Researcher: The target is the FAD assembly factor SdhE: MEEVSETRSQTELNRLRWRSRRGMAELDVLFVPFFEEAFDALNAEMKEVYARMLDEEDPELWSWFSEQSAPNDPQYRSLVSLMLSRVRPNDS

The starting design is a 70-residue minibinder: SLAELRAERRRLVGEFIETMSRFQRLIEAAERRGRREEARRLRREMERARRKYMREHRRIQEEIERARQQ

The two are predicted to dock like this:
């Protein structure tokens, strides 16, 4: 009999889901599907990075995802790159 | 299939982000150069493109939601 230890509660997941909806259309269409499709497969480090990134301001986030600037934090750079790679037509 | 719809949604999001990014850069350049009429025209074009992509995104999102409920 194996019991799955809950490392991330449903309450925490619901909070992250809510925060993934930014109210800015450009970010919403990126963040919401990413959380639905890709978040669970992230390793623990990147899940923490995602949660922290949701605290950033929408104009800053948009500047990163539109590639008008790059985040100074290398973990944010990695996550932004990963998120963009999923929506680019780079796999054939 | 659900997988195909999600792949199409990802493709649409990528096209949307690239298009909005390109308009943002053009508008900022026009504003820096004092080209107010050009900036206004670009904003109108960007808004038309935004509405088109959001309609398509909503349609695909509704298809995904219906597929998930089955």
């Amino acid at each position: 009999m194996e019991e799955v230890s809950e490392t991330r509660s449903q309450t925490e997941l619901n909070r992250l889901r809510w925060r993934s909806r930014r109210g800015m259309a450009e970010l919403d269409v990126l963040f919401v599907p990413f959380f639905e499709e890709a978040f669970d497969a992230l390793n623990a480090e990147m899940k923490e990075v995602y949660a922290r990134m949701l605290d950033e301001e929408d104009p800053e986030l948009w500047s990163w995802f539109s590639e008008q600037s790059a985040p100074n934090d290398p973990q944010y750079r990695s996550l932004v790159s990963l998120m963009l790679s999923r929506v680019r037509p780079n796999d054939s | 299939s659900l997988a195909e719809l999600r792949a199409e949604r990802r493709r649409l999001v990528g096209e949307f982000i690239e298009t909005m990014s390109r308009f943002q850069r053009l508008i900022e350049a026009a504003e820096r150069r004092g080209r107010r009429e050009e900036a206004r025209r670009l904003r109108r074009e960007m808004e038309r493109a935004r509405r088109k992509y959001m309609r398509e995104h909503r349609r695909i999102q509704e298809e995904i939601e219906r597929a998930r409920q089955q």

Where do they meet?

Modeller: On a mostly helical site. The binder's first helix covers a hydrophobic patch including the target's Val29, Leu30, Trp62 and Val87, while its arginines reach the target's Glu36 and Glu37. Its second helix meets the target's Ala25, Glu26 and Val29. All structures and outcomes here are computed predictions, untested by experiment. Each mutant is built on and compared with the reference, the best design so far.

Researcher: The binder's Glu28 only grazes the target's Gln68. Is E28K a gain-of-affinity mutation?

Modeller: No, predicted affinity is about unchanged, so the reference stays. Lys28 grazes the same residue, which gains a hydrogen bond from the binder's Gln24. Charge seems to matter little at this edge.

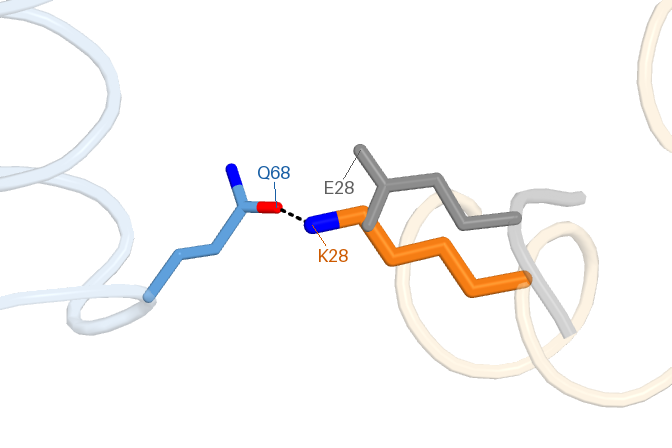
E28K beside the target's Gln68, with the old side chain gray, the new one orange and target residues blue. These views use one predicted model apiece and draw its polar contacts as dashes; the description keeps to bonds found in a majority of the models.

Researcher: The binder's Arg9 rests on the target's Pro33 and forms salt bridges with Glu36 and Glu37. Its Arg11 brushes target Val87, and its Ser21 meets target Ser66. Does the R9H, R11K, S21V mutant show enhanced affinity?

Modeller: No, predicted affinity is diminished. His9 keeps only Pro33, Lys11 has no lasting contact, and Val21 stays on Ser66. Short, mostly neutral histidine loses the salt bridges, a plausible cause, though the mutations are not separated.

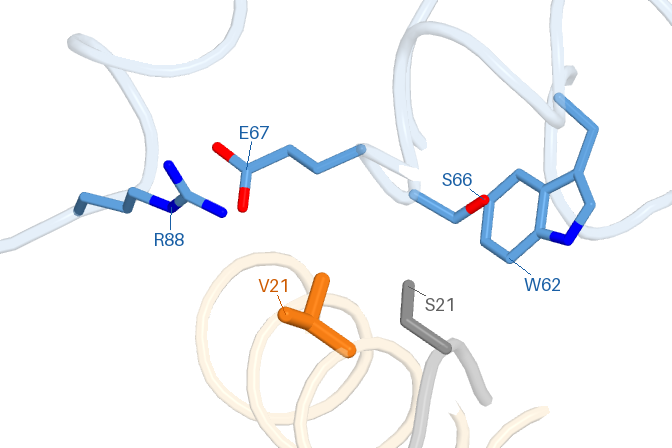
S21V with the target's Trp62, Ser66, Glu67 and Arg88.

Researcher: The binder's Arg6 pairs with target Glu37, and its Ile17 lies against target Trp62. Does R6L, R9N, I17L, which also replaces Arg9, bind less well?

Modeller: Yes, less well in the prediction. Leu6 touches Glu37 without a salt bridge, Asn9 merely skims target Pro33, and Leu17 stays on Trp62. Removing positive charges facing the glutamates probably hurts.

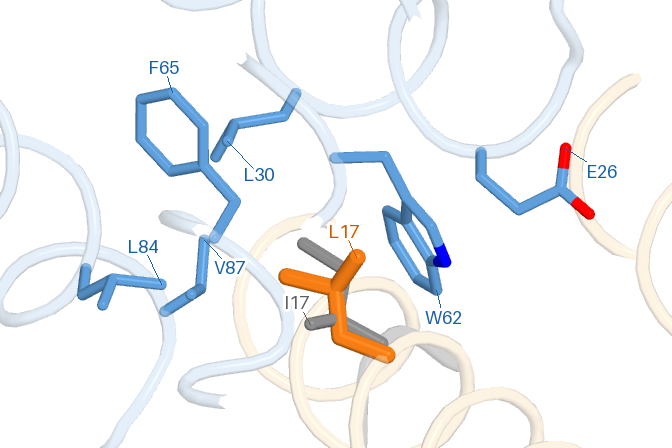
I17L among the target's Glu26, Leu30, Trp62 and Phe65.

Researcher: The binder's Met20 lies on target Trp62, while its Arg68 has no regular partner. What is the impact of M20W and R68H, with R9K at the salt bridges?

Modeller: Predicted binding strength decreases sharply. The binder cannot be placed reliably, so contacts offer no explanation. Tryptophan may crowd Trp62, or lysine may not reproduce arginine's reach.

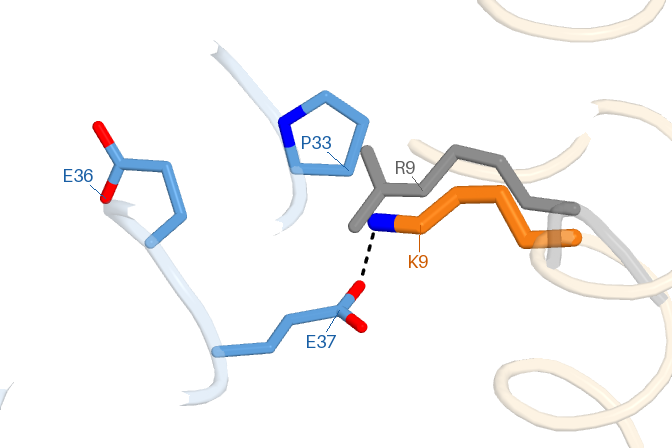
R9K with the target's Pro33, Glu36 and Glu37.

Researcher: The binder's Gln24 sits against target Gln68. Does Q24K gain affinity when combined with R9A?

Modeller: No, the pair reduces predicted affinity. Lys24 still meets Gln68, but Ala9 loses touch with the target, again suggesting that Arg9's salt bridges matter.

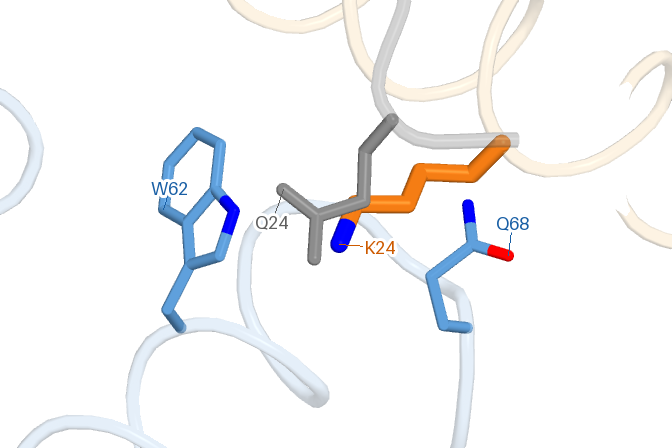
Q24K with the target's Trp62 and Gln68.

Researcher: R9K, E28Y, R68M changes that bridging arginine and two peripheral binder positions. Is affinity enhanced?

Modeller: No, it is predicted to be greatly diminished, and no dependable complex emerges. Both mutants containing R9K fare badly, hinting that charge alone cannot replace arginine's broad hydrogen-bonding group, although both carry other mutations.

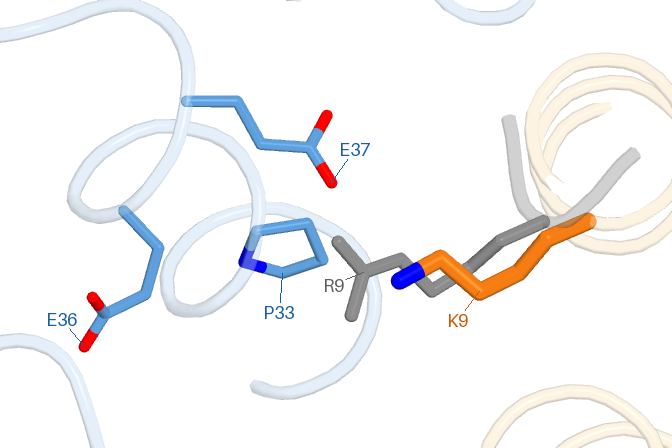
R9K beside the target's Pro33, Glu36 and Glu37.

Researcher: The binder's Glu4 makes no persistent target contact. Does E4A bind less well?

Modeller: No, it is expected to bind about as well. Ala4 is also away from the interface, which probably explains the tolerance. The starting design remains the reference.

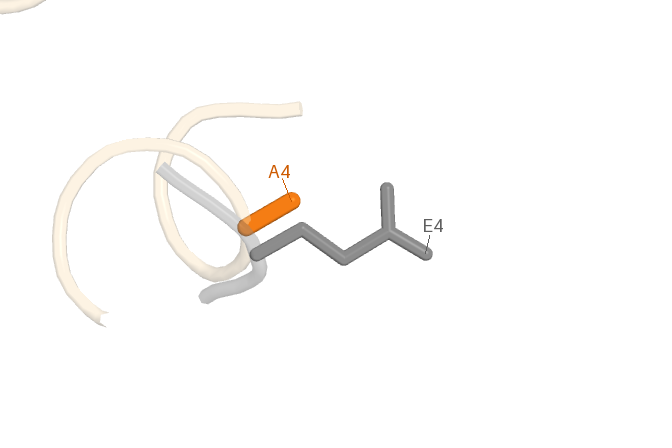
E4A, with no target residue near enough to draw.

Researcher: The binder's Phe16 lies against target Glu26 and Val29, its Met54 covers target Ala25 and Val29, and its Arg11 skims target Val87. How do R11E, F16W and M54Q affect binding?

Modeller: Predicted binding strength increases, and this mutant becomes the reference. Trp16 keeps phenylalanine's contacts, adds Ala25 and hydrogen-bonds to Glu26. Gln54 retains only Ala25, Glu11 has no stable contact, and the binder's Ile17 now reaches Glu26. Tryptophan's larger ring and NH donor plausibly suit an acid bordering a hydrophobic patch, but its contribution is not isolated.

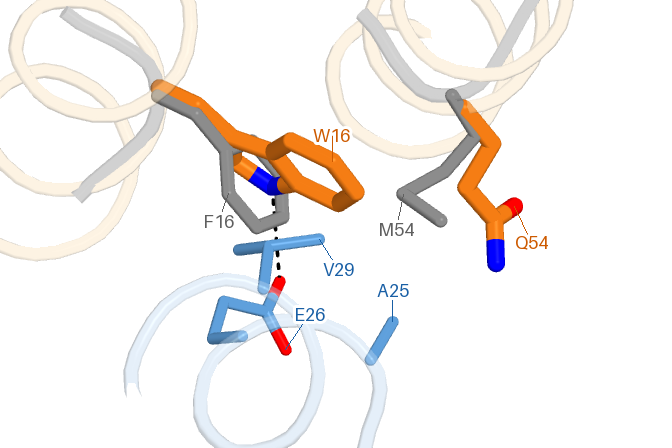
F16W and M54Q with the target's Ala25, Glu26 and Val29.

Researcher: The binder's Ile17 now touches target Glu26, Leu30 and Trp62, and its Ser21 touches target Ser66. Does I17L with S21D gain affinity?

Modeller: No, computed affinity drops steeply. Leu17 keeps the same partners, but Asp21 only brushes the target's Ser66 and Gln68, and the binder's Gln24 loses its packing against Gln68. A carboxylate may be costly to bury here, though leucine's different shape could contribute.

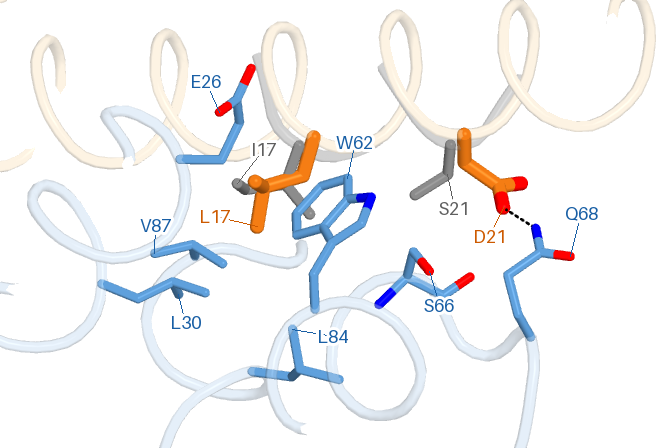
I17L and S21D with the target's Glu26, Leu30, Trp62, Ser66 and Gln68.

Researcher: The binder's Val13 nestles against target Val29 and Val87. Does V13P enhance affinity?

Modeller: No, modelled affinity is severely diminished. Pro13 keeps both contacts, but the binder loses Arg6's salt bridge to target Glu37, along with Trp16's hydrogen bond and Ile17's packing to target Glu26. Proline lacks a backbone NH and probably distorts the helix, displacing residues on either side.

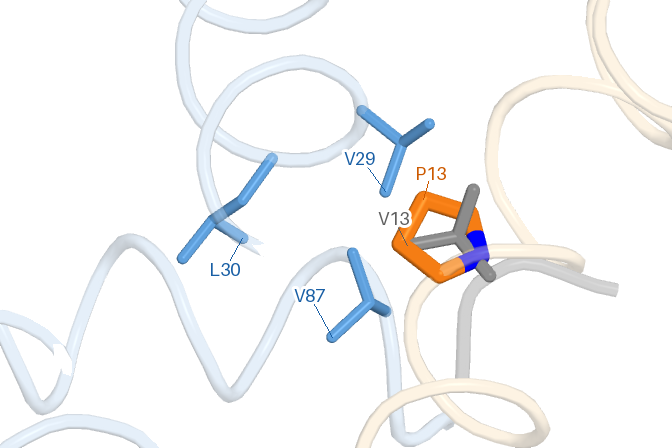
V13P with the target's Val29, Leu30 and Val87.

Researcher: The binder's Trp16 covers target Ala25, Glu26 and Val29. Does W16K bind less well?

Modeller: Yes, far less well by prediction, with no trustworthy bound arrangement. Lysine could in principle pair with Glu26, but that apparently cannot replace a broad aromatic surface.

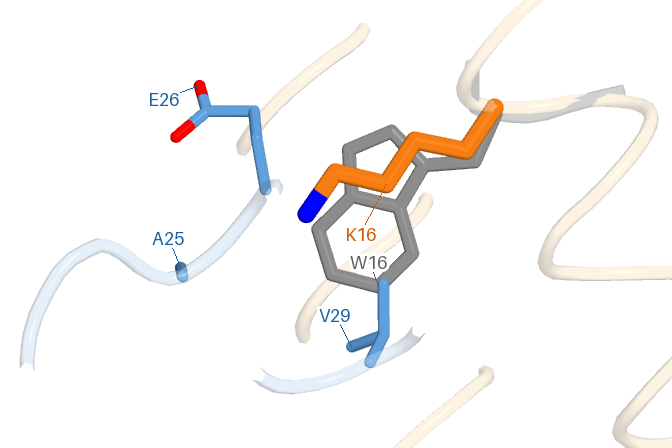
W16K with the target's Ala25, Glu26 and Val29.

Researcher: The binder's Arg50 forms a salt bridge with target Glu26, its Ile17 touches target Glu26, Leu30 and Trp62, and its Glu28 grazes target Gln68. What do I17V, E28S and R50H do?

Modeller: Predicted binding strength decreases greatly. His50 offers Glu26 a hydrogen bond in place of the salt bridge, Val17 keeps only Leu30 and Trp62, and Ser28 has no steady partner. The binder's Trp16 also loses its hydrogen bond. A weaker hold on Glu26 is the likely cost.

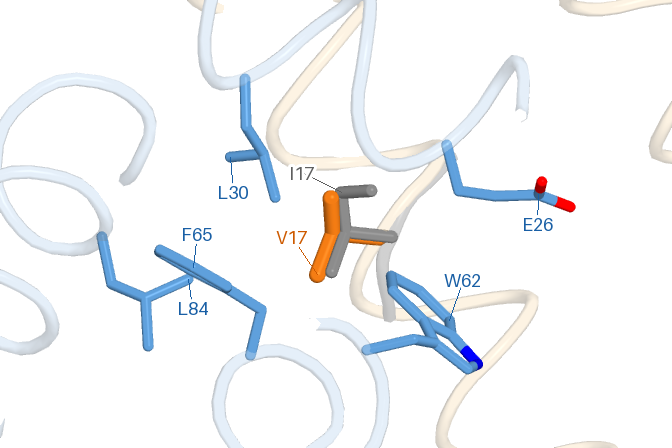
I17V with the target's Glu26, Leu30, Trp62, Phe65 and Leu84.

Researcher: In the reference, Arg9 meets target Pro33 and Glu37, while the binder's Val13 and Ile17 cover the hydrophobic patch. Is R9Y, V13Y, I17L a gain in affinity?

Modeller: No, it greatly reduces predicted affinity, and the binder's placement becomes uncertain. Tyrosine may be too bulky at position 13, and it cannot form a salt bridge at position 9.

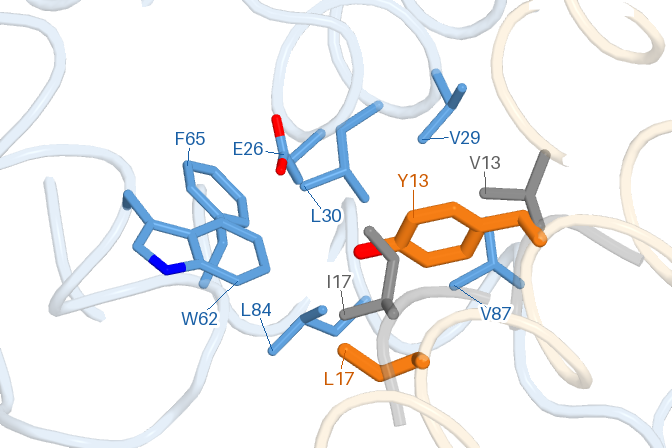
V13Y and I17L with the target's Val29, Leu30, Trp62 and Val87.

Researcher: The binder's Arg10 pairs with target Glu37 and lies against target Val87 and like-charged Arg86. Its Arg25 brushes target Ser66, and its Arg50 pairs with target Glu26. Does R10I, R25K, R50W show enhanced affinity?

Modeller: No, expected affinity is much diminished, with no reliable complex to inspect. Losing the salt bridges presumably outweighs any relief from repulsion by Arg86.

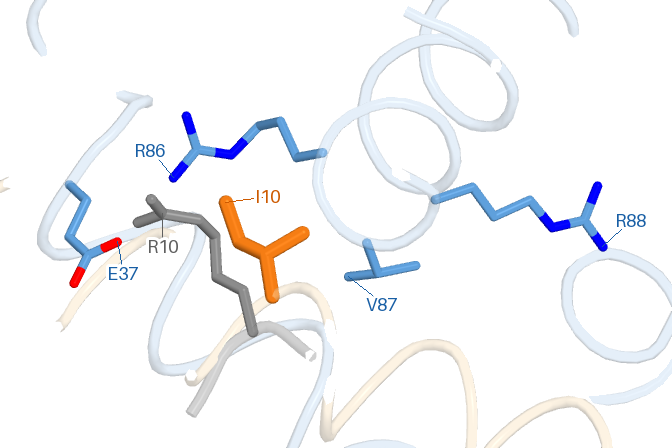
R10I with the target's Glu37, Arg86, Val87 and Arg88.

Researcher: The reference's Gln24 hydrogen-bonds to target Trp62 and rests on target Gln68, while its Ile17 spans target Glu26, Leu30 and Trp62. Does I17V with Q24L bind less well?

Modeller: No, it is predicted to bind better and becomes the reference. Leu24 lies against Trp62 and Gln68, Val17 keeps Leu30 and Trp62, and the binder's Ser21 gains a hydrogen bond to the backbone of target Ser66. Leucine may suit the aromatic surface, and the smaller valine may let the helix settle. Since I17V also appeared in a much poorer mutant, the accompanying mutations evidently matter.

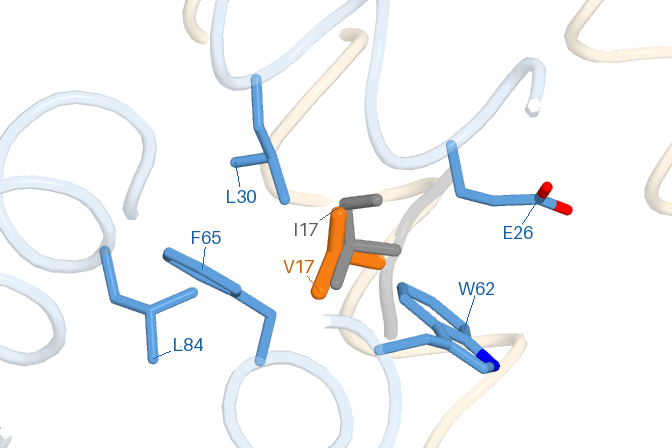
I17V among the target's Glu26, Leu30, Trp62, Phe65 and Leu84.

Researcher: The binder's His57, on the second helix, touches target Val29. What is the impact of H57Y?

Modeller: Computed binding strength increases, and the mutation is kept. Tyr57 touches the same valine, so the contacts alone do not explain the gain. Its larger, more hydrophobic ring may cover Val29 better.

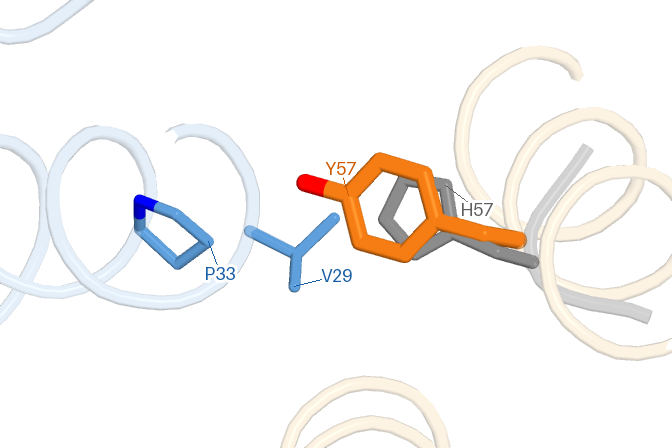
H57Y with the target's Val29 and Pro33.

Researcher: Which design is best overall?

Modeller: The one carrying R11E, F16W, I17V, Q24L, M54Q and H57Y. It has a confidently modelled interface and is predicted to bind far better than the start: SLAELRAERRELVGEWVETMSRFLRLIEAAERRGRREEARRLRREMERARRKYQREYRRIQEEIERARQQ

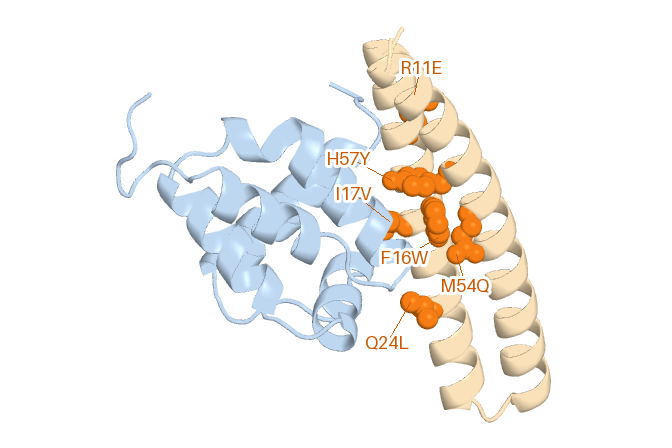
The final complex, with the target pale blue, the binder pale orange and side chains that differ from the start as orange spheres.

Researcher: What does this target want from a binder?

Modeller: The predictions favor a hydrophobic helix face supported by salt bridges. Compact valines at binder positions 13 and 17, with Met20 and Leu24, cover the target's Val29, Leu30, Trp62 and Val87. The binder's Trp16 and Arg50 hold target Glu26, its aromatic Tyr57 covers target Val29, and its small, neutral Ser21 bonds to the target's backbone. Arginines at binder positions 6, 9 and 10 engage the target's acidic Glu36 and Glu37 patch.

The predictions disfavor proline at binder position 13 and lysine at 16. On the less direct evidence of combined mutations, they also disfavor replacing the salt-bridging arginines, adding bulk at 13 or 20, and placing leucine at 17 or aspartate at 21.